Nanobody variants against the heme-degrading monooxygenase HmoA

The starting design was a nanobody (VHH) that sat with all three CDR loops against bacterial HmoA. All structures and outcomes described here were computed from models of the interface, and none was measured.

Target sequence: MLTRDTILETAIFDILPGRGGDFEAAIAQALPLLAATEGYLTHRVRRCVEDPNRYLLLVEWRSVADHMEGFRNSPRFPQWRSLIGPFFAVPPQVQHHSFVA

Starting nanobody: QVQLVESGGGSVQAGGSLRLSCAASGSTYSILTMGWFRQAPGKEREGVAALDTDYGFTYYANSVKGRFTVSLDNAKNTVYLQMNSLKPEDTALYYCAASLSTYRNPLRVSNYDYWGQGTQVTVSA

The two are predicted to dock like this:
Amino acid sequence: MLTRDTILETAIFDILPGRGGDFEAAIAQALPLLAATEGYLTHRVRRCVEDPNRYLLLVEWRSVADHMEGFRNSPRFPQWRSLIGPFFAVPPQVQHHSFVA
Amino acid sequence: QVQLVESGGGSVQAGGSLRLSCAASGSTYSILTMGWFRQAPGKEREGVAALDTDYGFTYYANSVKGRFTVSLDNAKNTVYLQMNSLKPEDTALYYCAASLSTYRNPLRVSNYDYWGQGTQVTVSA
Repeated sequence: MLTRDTILETAIFDILPGRGGDFEAAIAQALPLLAATEGYLTHRVRRCVEDPNRYLLLVEWRSVADHMEGFRNSPRFPQWRSLIGPFFAVPPQVQHHSFVA
Repeated sequence: QVQLVESGGGSVQAGGSLRLSCAASGSTYSILTMGWFRQAPGKEREGVAALDTDYGFTYYANSVKGRFTVSLDNAKNTVYLQMNSLKPEDTALYYCAASLSTYRNPLRVSNYDYWGQGTQVTVSA
């Protein structure tokens, strides 16, 4: 696995109180949509220990464009949005990071 | 590489309505947040309304809640500000702004990378 030239997306999801279990089921259904995208490499989902309503999605992409143009412009993005968007308390915080170490 | 062009400004009597438009061009798929700001003479530019493009959350300054509505037409890459029940204190130069990020508080000037040239709104008593 070569990480020097890949991009790490971080997405922070703040979920409506009491909806975490339903969100976890929904994102499990949604992740295959993400994984079907050209340029997708891997993902991980974690729940914040300090704030149980907060989740972190990590996605490794070949490029920022594969995420922002490839996934977000695809027919899969509206499906992704419909599955998990109803659980969000605020817009997800999304950033992209290049390799350092 | 985002360009923003506002339109729809003008003069109106108090109690009237105006609808501002902001057409975005360029790399519009990268825009995650759009906002409306205003600047009255002698005052700092202030946030009026904003929305995120992916999920449709909307935000309003307290002074305009219930009177102004922000909306997005993705097919036309155009954000609107419907301004109802206008007051003289709404008189200002109104700017459209865009950001490639999302924010918990998207009404801060520092959040935005791209700005339009502004459209004047004048509300007479």

Numbering runs sequentially along each chain, with no antibody scheme. In CDR1, Y29 and L32 met a target helix carrying M68, E69 and R72. In CDR2, D54 formed a salt bridge with the target's R72, Y55 lay among its W80, R81, G85, F88 and P92, and F57 covered its loop from F88 to P91, with D52 and Y59 also against that proline. In CDR3, T102 met the target's P91 and P92, while R104 paired with its D14, close to the like charge of its R54. Every mutation below was made in the nanobody, and each variant was built on and compared with the running best.

S30Y, in CDR1, was expected to give a stronger binder. The serine had only grazed the target's M68, whereas the tyrosine lay against M68 and E69 and hydrogen-bonded to the glutamate. A ring tipped with a hydroxyl probably suits this mix of greasy and charged surface. The neighbouring Y29 also gained contact with the target's N73, and the variant became the running best.

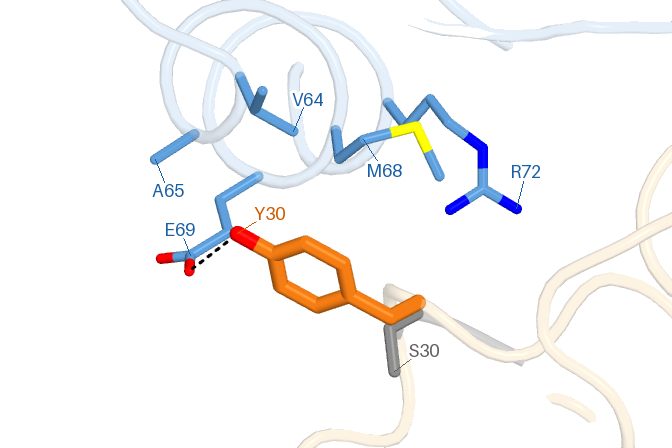
S30Y beside the target's M68 and E69, with the old side chain in gray, the new one in orange and target residues in blue. In every panel, a dashed line is a polar contact in that particular model; the text goes by what most predictions agree on, which may be fewer bonds.

F57W+Y59W+T102I was far less likely to bind, by the model, which could not place it reliably. All three original residues lay by the target's P91. Two tryptophans may have crowded that loop, and isoleucine lacks the threonine's hydroxyl, but the effects could not be separated.

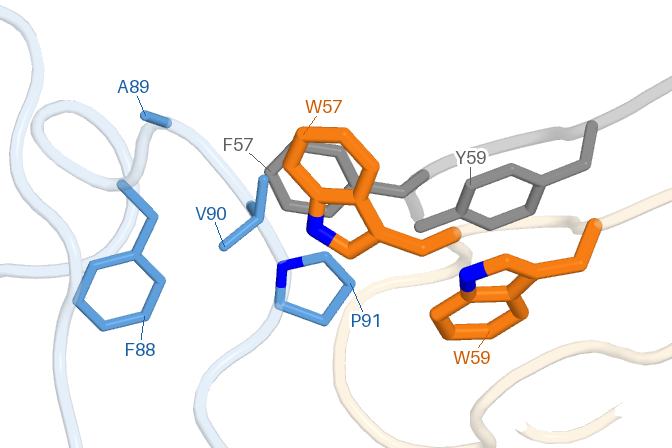
F57W and Y59W by the target's F88, A89, V90 and P91.

With Y30N+Y55M+R104S, the expectation was a much weaker binder. No dependable complex emerged, so the new contacts are unknown. The mutations removed the rings that had met the target's M68 and F88, along with the arginine that paired with its D14, plausibly weakening the hold of every CDR at once.

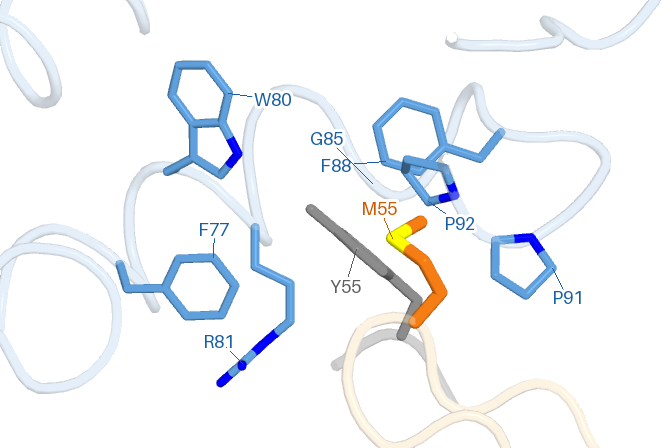
Y55M overlaid on the earlier design's pose, among the target's W80, R81, G85, F88 and P92.

Y30S+T53I+N105D was less likely to bind, by the model. Returning to serine gave up the packing and hydrogen bond at the target's E69. Position 53 only brushed the target's R72 as either residue, and position 105 stayed clear of the target, so the lost tyrosine was the likeliest cause.

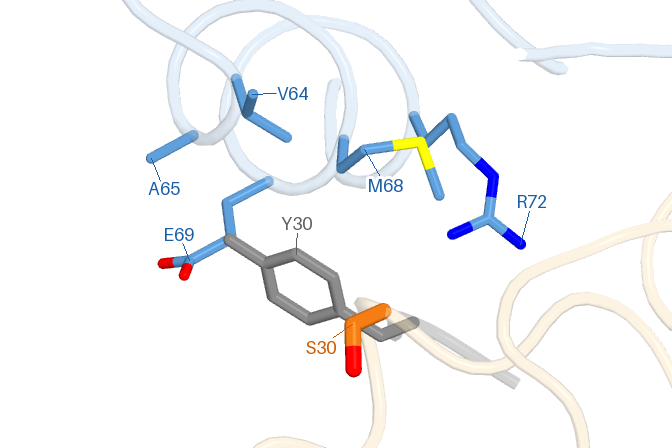
Y30S near the target's A65, M68 and E69.

A far weaker binder was expected from Y29R+D52V+F57Y, and its placement was too uncertain to read. Y29 had met the target's N73, D52 its P91, and F57 its loop from F88 to P91. Arginine may have been unwelcome near the target's R72, or a hydroxyl on that nonpolar loop, but no single mutation could be blamed.

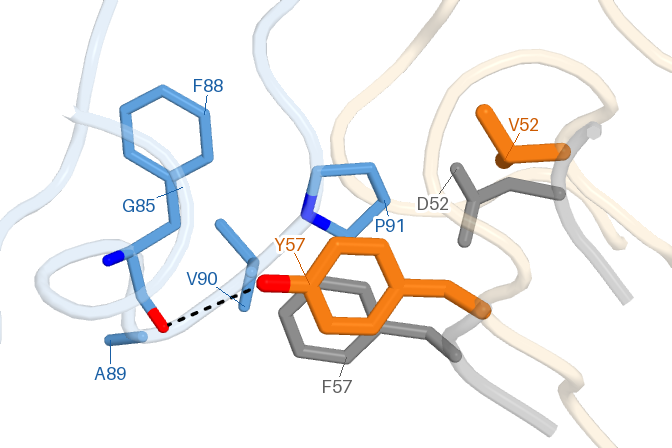
F57Y and D52V by the target's F88, A89, V90 and P91.

Y30S+L32A+R104T came out much less likely to bind in the model. Serine and alanine were too short to keep the packing against the target's M68, and threonine lost the salt bridge to its D14, only skimming V90 and Q93. Any relief from removing a positive charge near the target's R54 apparently fell short of these losses.

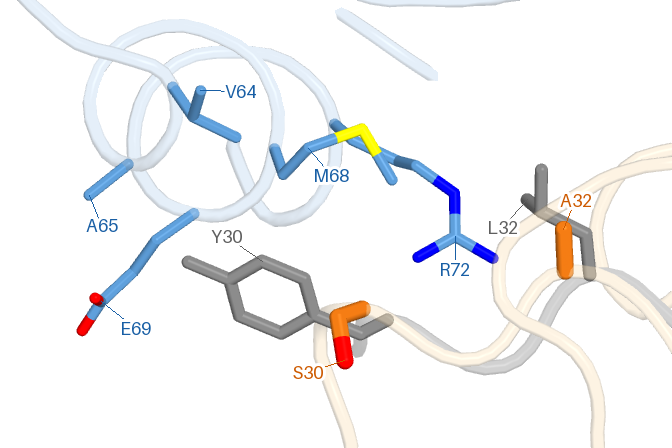
Y30S and L32A facing the target's M68, E69 and R72.

T53L+D54M+T102F was also expected to be a much weaker binder. Methionine rested against the target's R72 and F77 but could not replace the aspartate's salt bridge. Phenylalanine kept contact with the target's P91 and lost the hydrogen bond to the P92 backbone, while L53 remained marginal. Trading polar partners for greasy bulk seems to have been costly here.

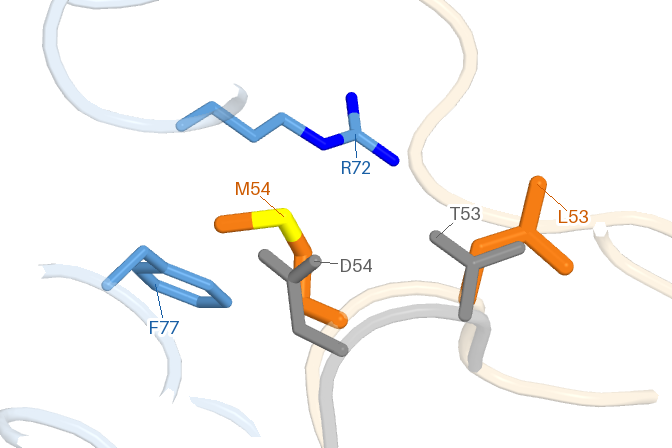
D54M and T53L beside the target's R72 and F77.

F57P alone made binding far less likely, by the model, and left no trustworthy pose. The phenylalanine had spanned the target's F88 to P91. Proline offers much less surface and restricts the backbone, so it may have both uncovered that loop and distorted CDR2.

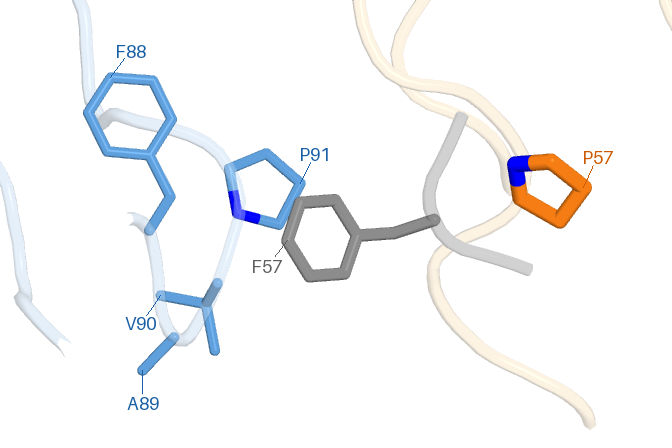
F57P at the target's F88, A89, V90 and P91.

Y30G gave what was expected to be a weaker binder. With no side chain, position 30 hardly reached the target's M68 and R72. The nanobody's Y29 left the target's N73 to take up contacts with M68 and E69, which apparently did not make up for the missing ring.

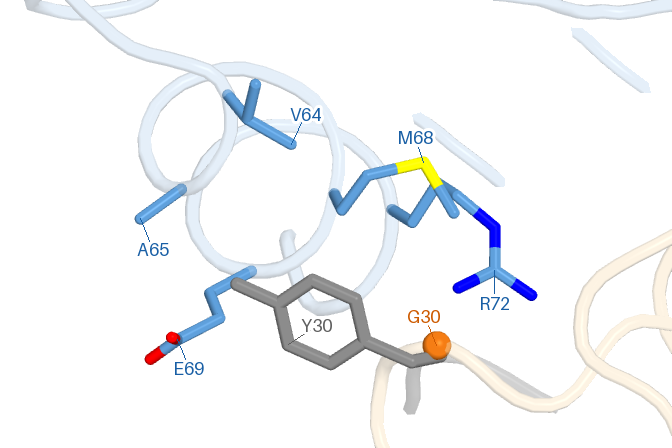
Y30G next to the target's M68, E69 and R72.

The model rated Y29F+D54N+F57V less likely to bind. F29 lay along the target's M68, E69 and N73 but lost the hydrogen bond to N73. Asparagine reduced the salt bridge with the target's R72 to a neutral hydrogen bond, and valine kept F88, V90 and P91 while losing A89. Each was a modest retreat, and any could have contributed.

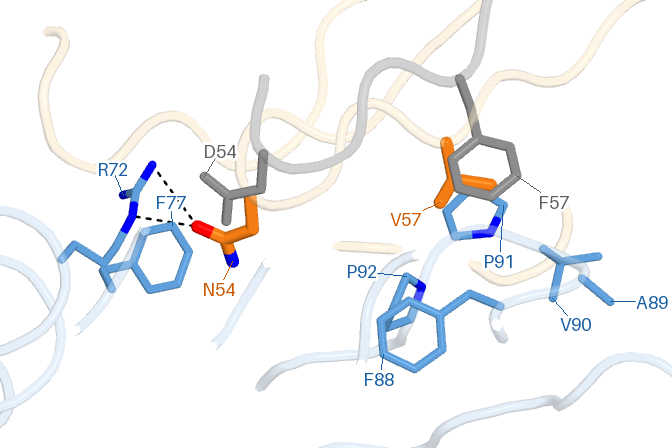
F57V and D54N with the target's R72, F77 and F88 to P92.

For Y30H, a weaker binder was expected. Histidine still leaned on the target's M68 but lost both the packing and the hydrogen bond at E69. A ring alone was apparently not enough without tyrosine's longer reach.

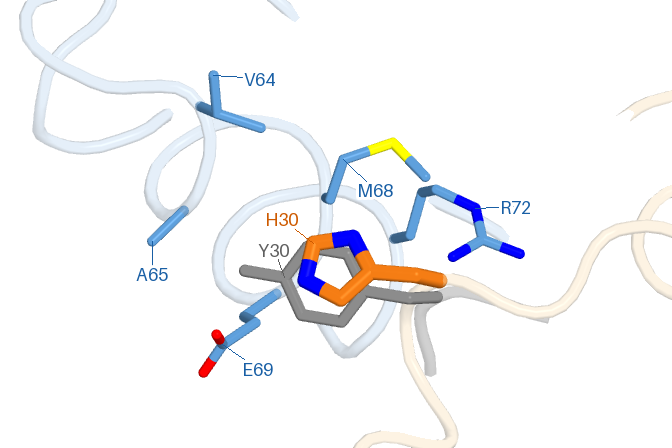
Y30H beside the target's M68 and E69.

Y29S+L32F+Y55W was more likely to bind, by the model. Serine gave up the target's N73 and hydrogen-bonded to the M68 backbone. F32 extended the leucine's contact with M68 to the target's R72 and V94, and W55 added I84 and P91 to the tyrosine's partners. The larger rings plausibly filled these mostly nonpolar surfaces better, though neither was tested alone. The nanobody's T102 also shifted to the target's Q93 and V94 backbone. All three mutations were carried into the new running best.

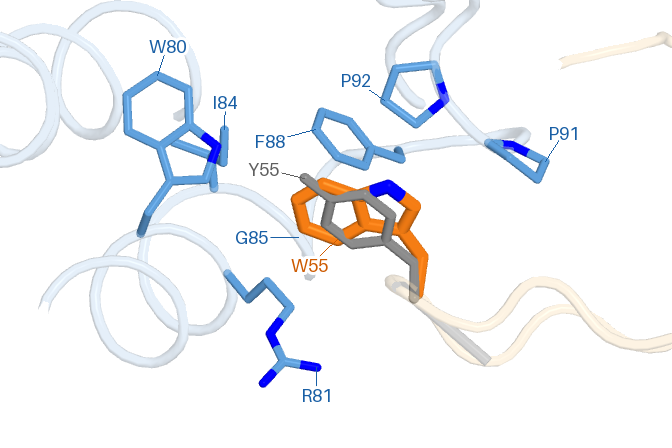
Y55W among the target's R81, I84, G85, F88, P91 and P92.

Y30N was expected to make a far weaker binder. Asparagine only skimmed the target's M68, E69 and R72, and the nanobody's S29 lost its hydrogen bond to the M68 backbone. This suggests that the tyrosine steadied its neighbour as well as making its own contacts.

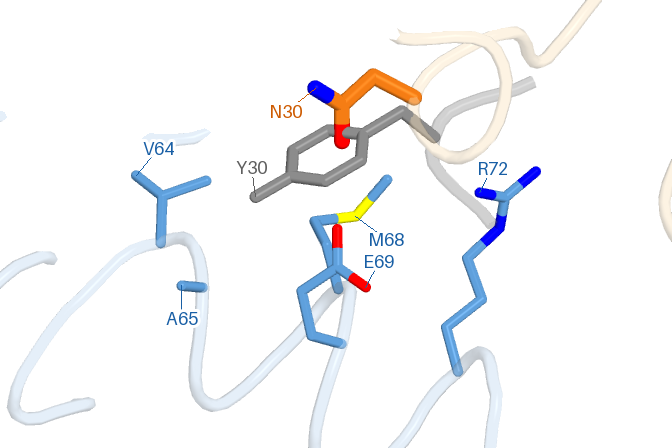
Y30N near the target's M68, E69 and R72.

By the model, F57V was much less likely to bind. Valine held on to the target's P91 but lost F88, A89 and V90, so being hydrophobic seemed insufficient without the ring's breadth. The same mutation had kept more of this loop alongside Y29F+D54N, showing that its contacts depended on the surrounding sequence.

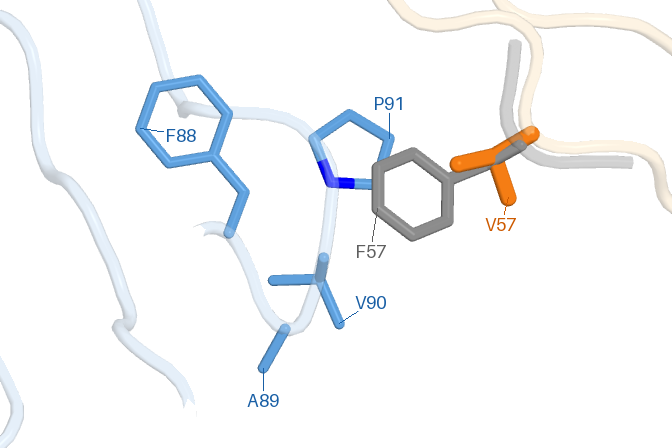
F57V against the target's F88, A89, V90 and P91.

Y30E+F57Q+T102S led to the expectation of a much weaker binder, with no convincing placement on the target. Glutamate at position 30 would face the like charge of the target's E69, and glutamine would put a polar group where F57 had covered a nonpolar loop. Serine also lacks the methyl of T102, which had lain against the target's Q93.

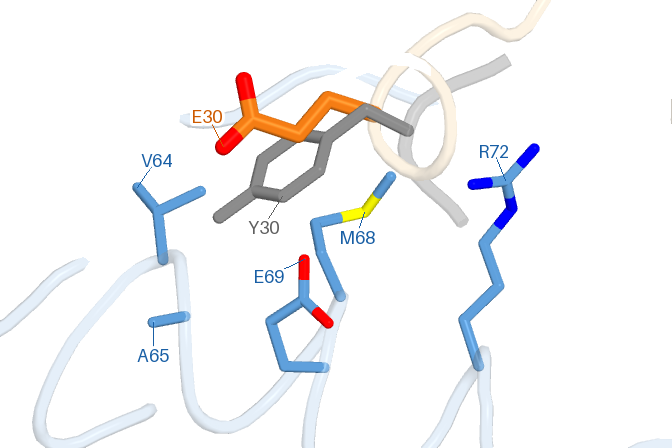
Y30E by the target's A65, M68 and E69.

The model found Y30G+S99N+T102S far less likely to bind. Glycine surrendered the contacts with the target's M68 and E69, and S102 lost the threonine's hold on Q93 and V94 despite keeping a hydroxyl. Position 99 had no lasting contact either way. The nanobody's S29 and F32 also lost contacts, suggesting a general loosening.

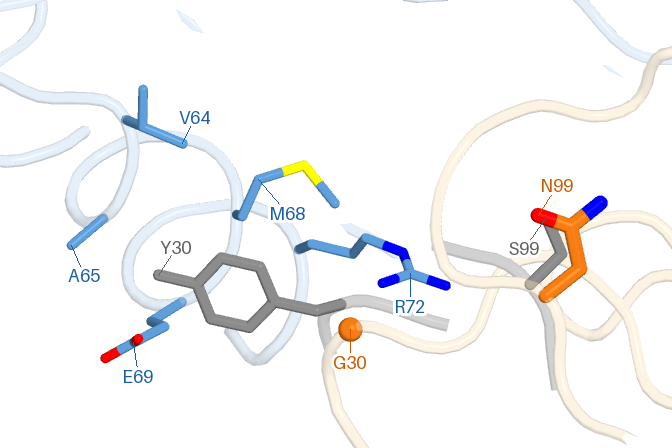
Y30G and S99N, shown with the target's M68, E69 and R72.

S101N+N105D+P106Y, all in CDR3, was expected to be a stronger binder. None of the original residues had steady contact with the target, and of the new ones only Y106 grazed it, at P91, so their own contacts did not explain the gain. However, T102 now lay against the target's V94, and R104 hydrogen-bonded to the P91 backbone, perhaps because CDR3 had settled differently. The three were kept together as the running best.

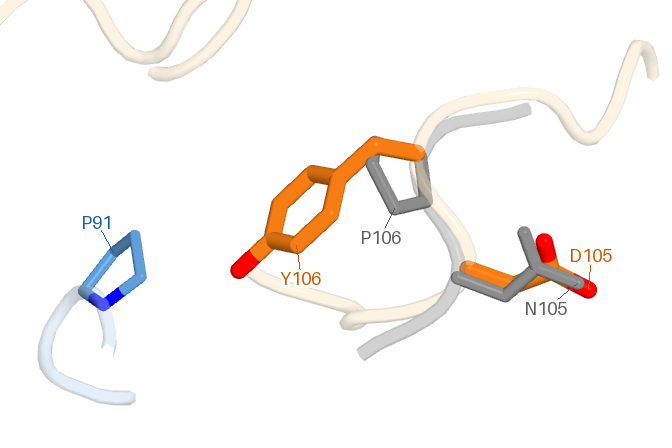
P106Y and N105D, shown with the target's P91.

Reverting with S29Y made binding less likely, by the model. The tyrosine regained its contacts with the target's N73 but lost the serine's hydrogen bond to the M68 backbone. In this background, a small residue close to the helix apparently served better than a large one reaching along it.

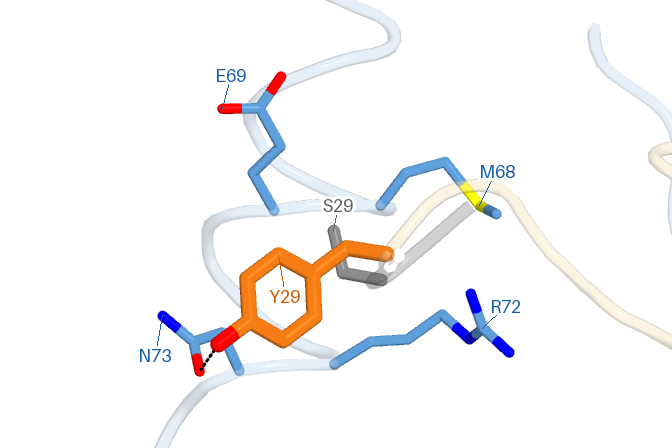
S29Y beside the target's M68, E69, R72 and N73.

D52G+D54T+F57P was expected to be a far weaker binder. Glycine all but left the target's P91, threonine lost the salt bridge to its R72, and proline retained only A89 and V90. The nanobody's W55 also slid off the target's I84, F88 and P91, suggesting that CDR2 had been displaced.

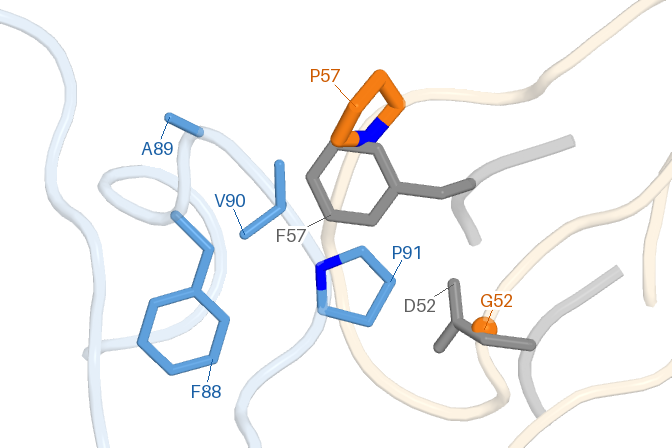
F57P and D52G at the target's F88, A89, V90 and P91.

The best design overall carried Y29S+S30Y+L32F+Y55W+S101N+N105D+P106Y. It was expected to be a much stronger binder than the starting design, and its interface was predicted with confidence.

Final nanobody: QVQLVESGGGSVQAGGSLRLSCAASGSTSYIFTMGWFRQAPGKEREGVAALDTDWGFTYYANSVKGRFTVSLDNAKNTVYLQMNSLKPEDTALYYCAASLNTYRDYLRVSNYDYWGQGTQVTVSA

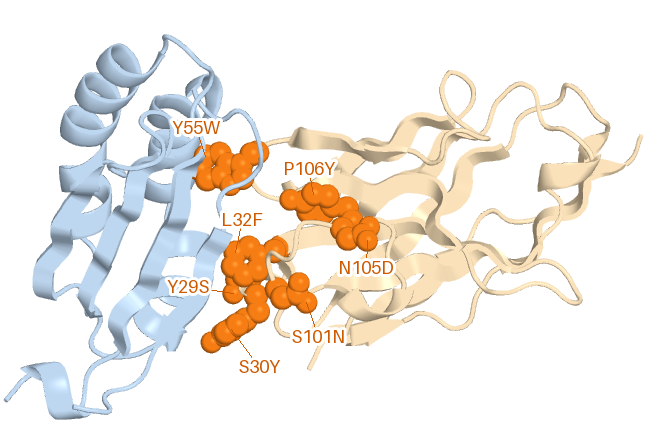
The whole final complex, with the target in pale blue, the nanobody in pale orange and the side chains that differ from the start as orange spheres.

For this target, the predictions favored aromatic side chains on two patches. The first was the helix bearing M68 and E69, where the nanobody did best with tyrosine at 30, for both packing and a hydrogen bond, and a small serine beside it at 29. The second was the largely nonpolar surface from I84 to P92, where phenylalanine at nanobody position 57 outperformed valine and proline. F32 and W55 broadened the nanobody's coverage of these patches, though they were only tested as part of a group.

The favored designs also kept D54 opposite the target's R72, R104 opposite its D14, D52 against its P91, and T102 along its Q93 and V94. That evidence was less direct, since these positions only changed in combination, as did the CDR3 residues N101, D105 and Y106 that lay outside the main contacts. The predictions argued against shrinking the rings at 30 or 57, putting proline at 57, restoring tyrosine at 29, or giving up either salt bridge for a neutral side chain.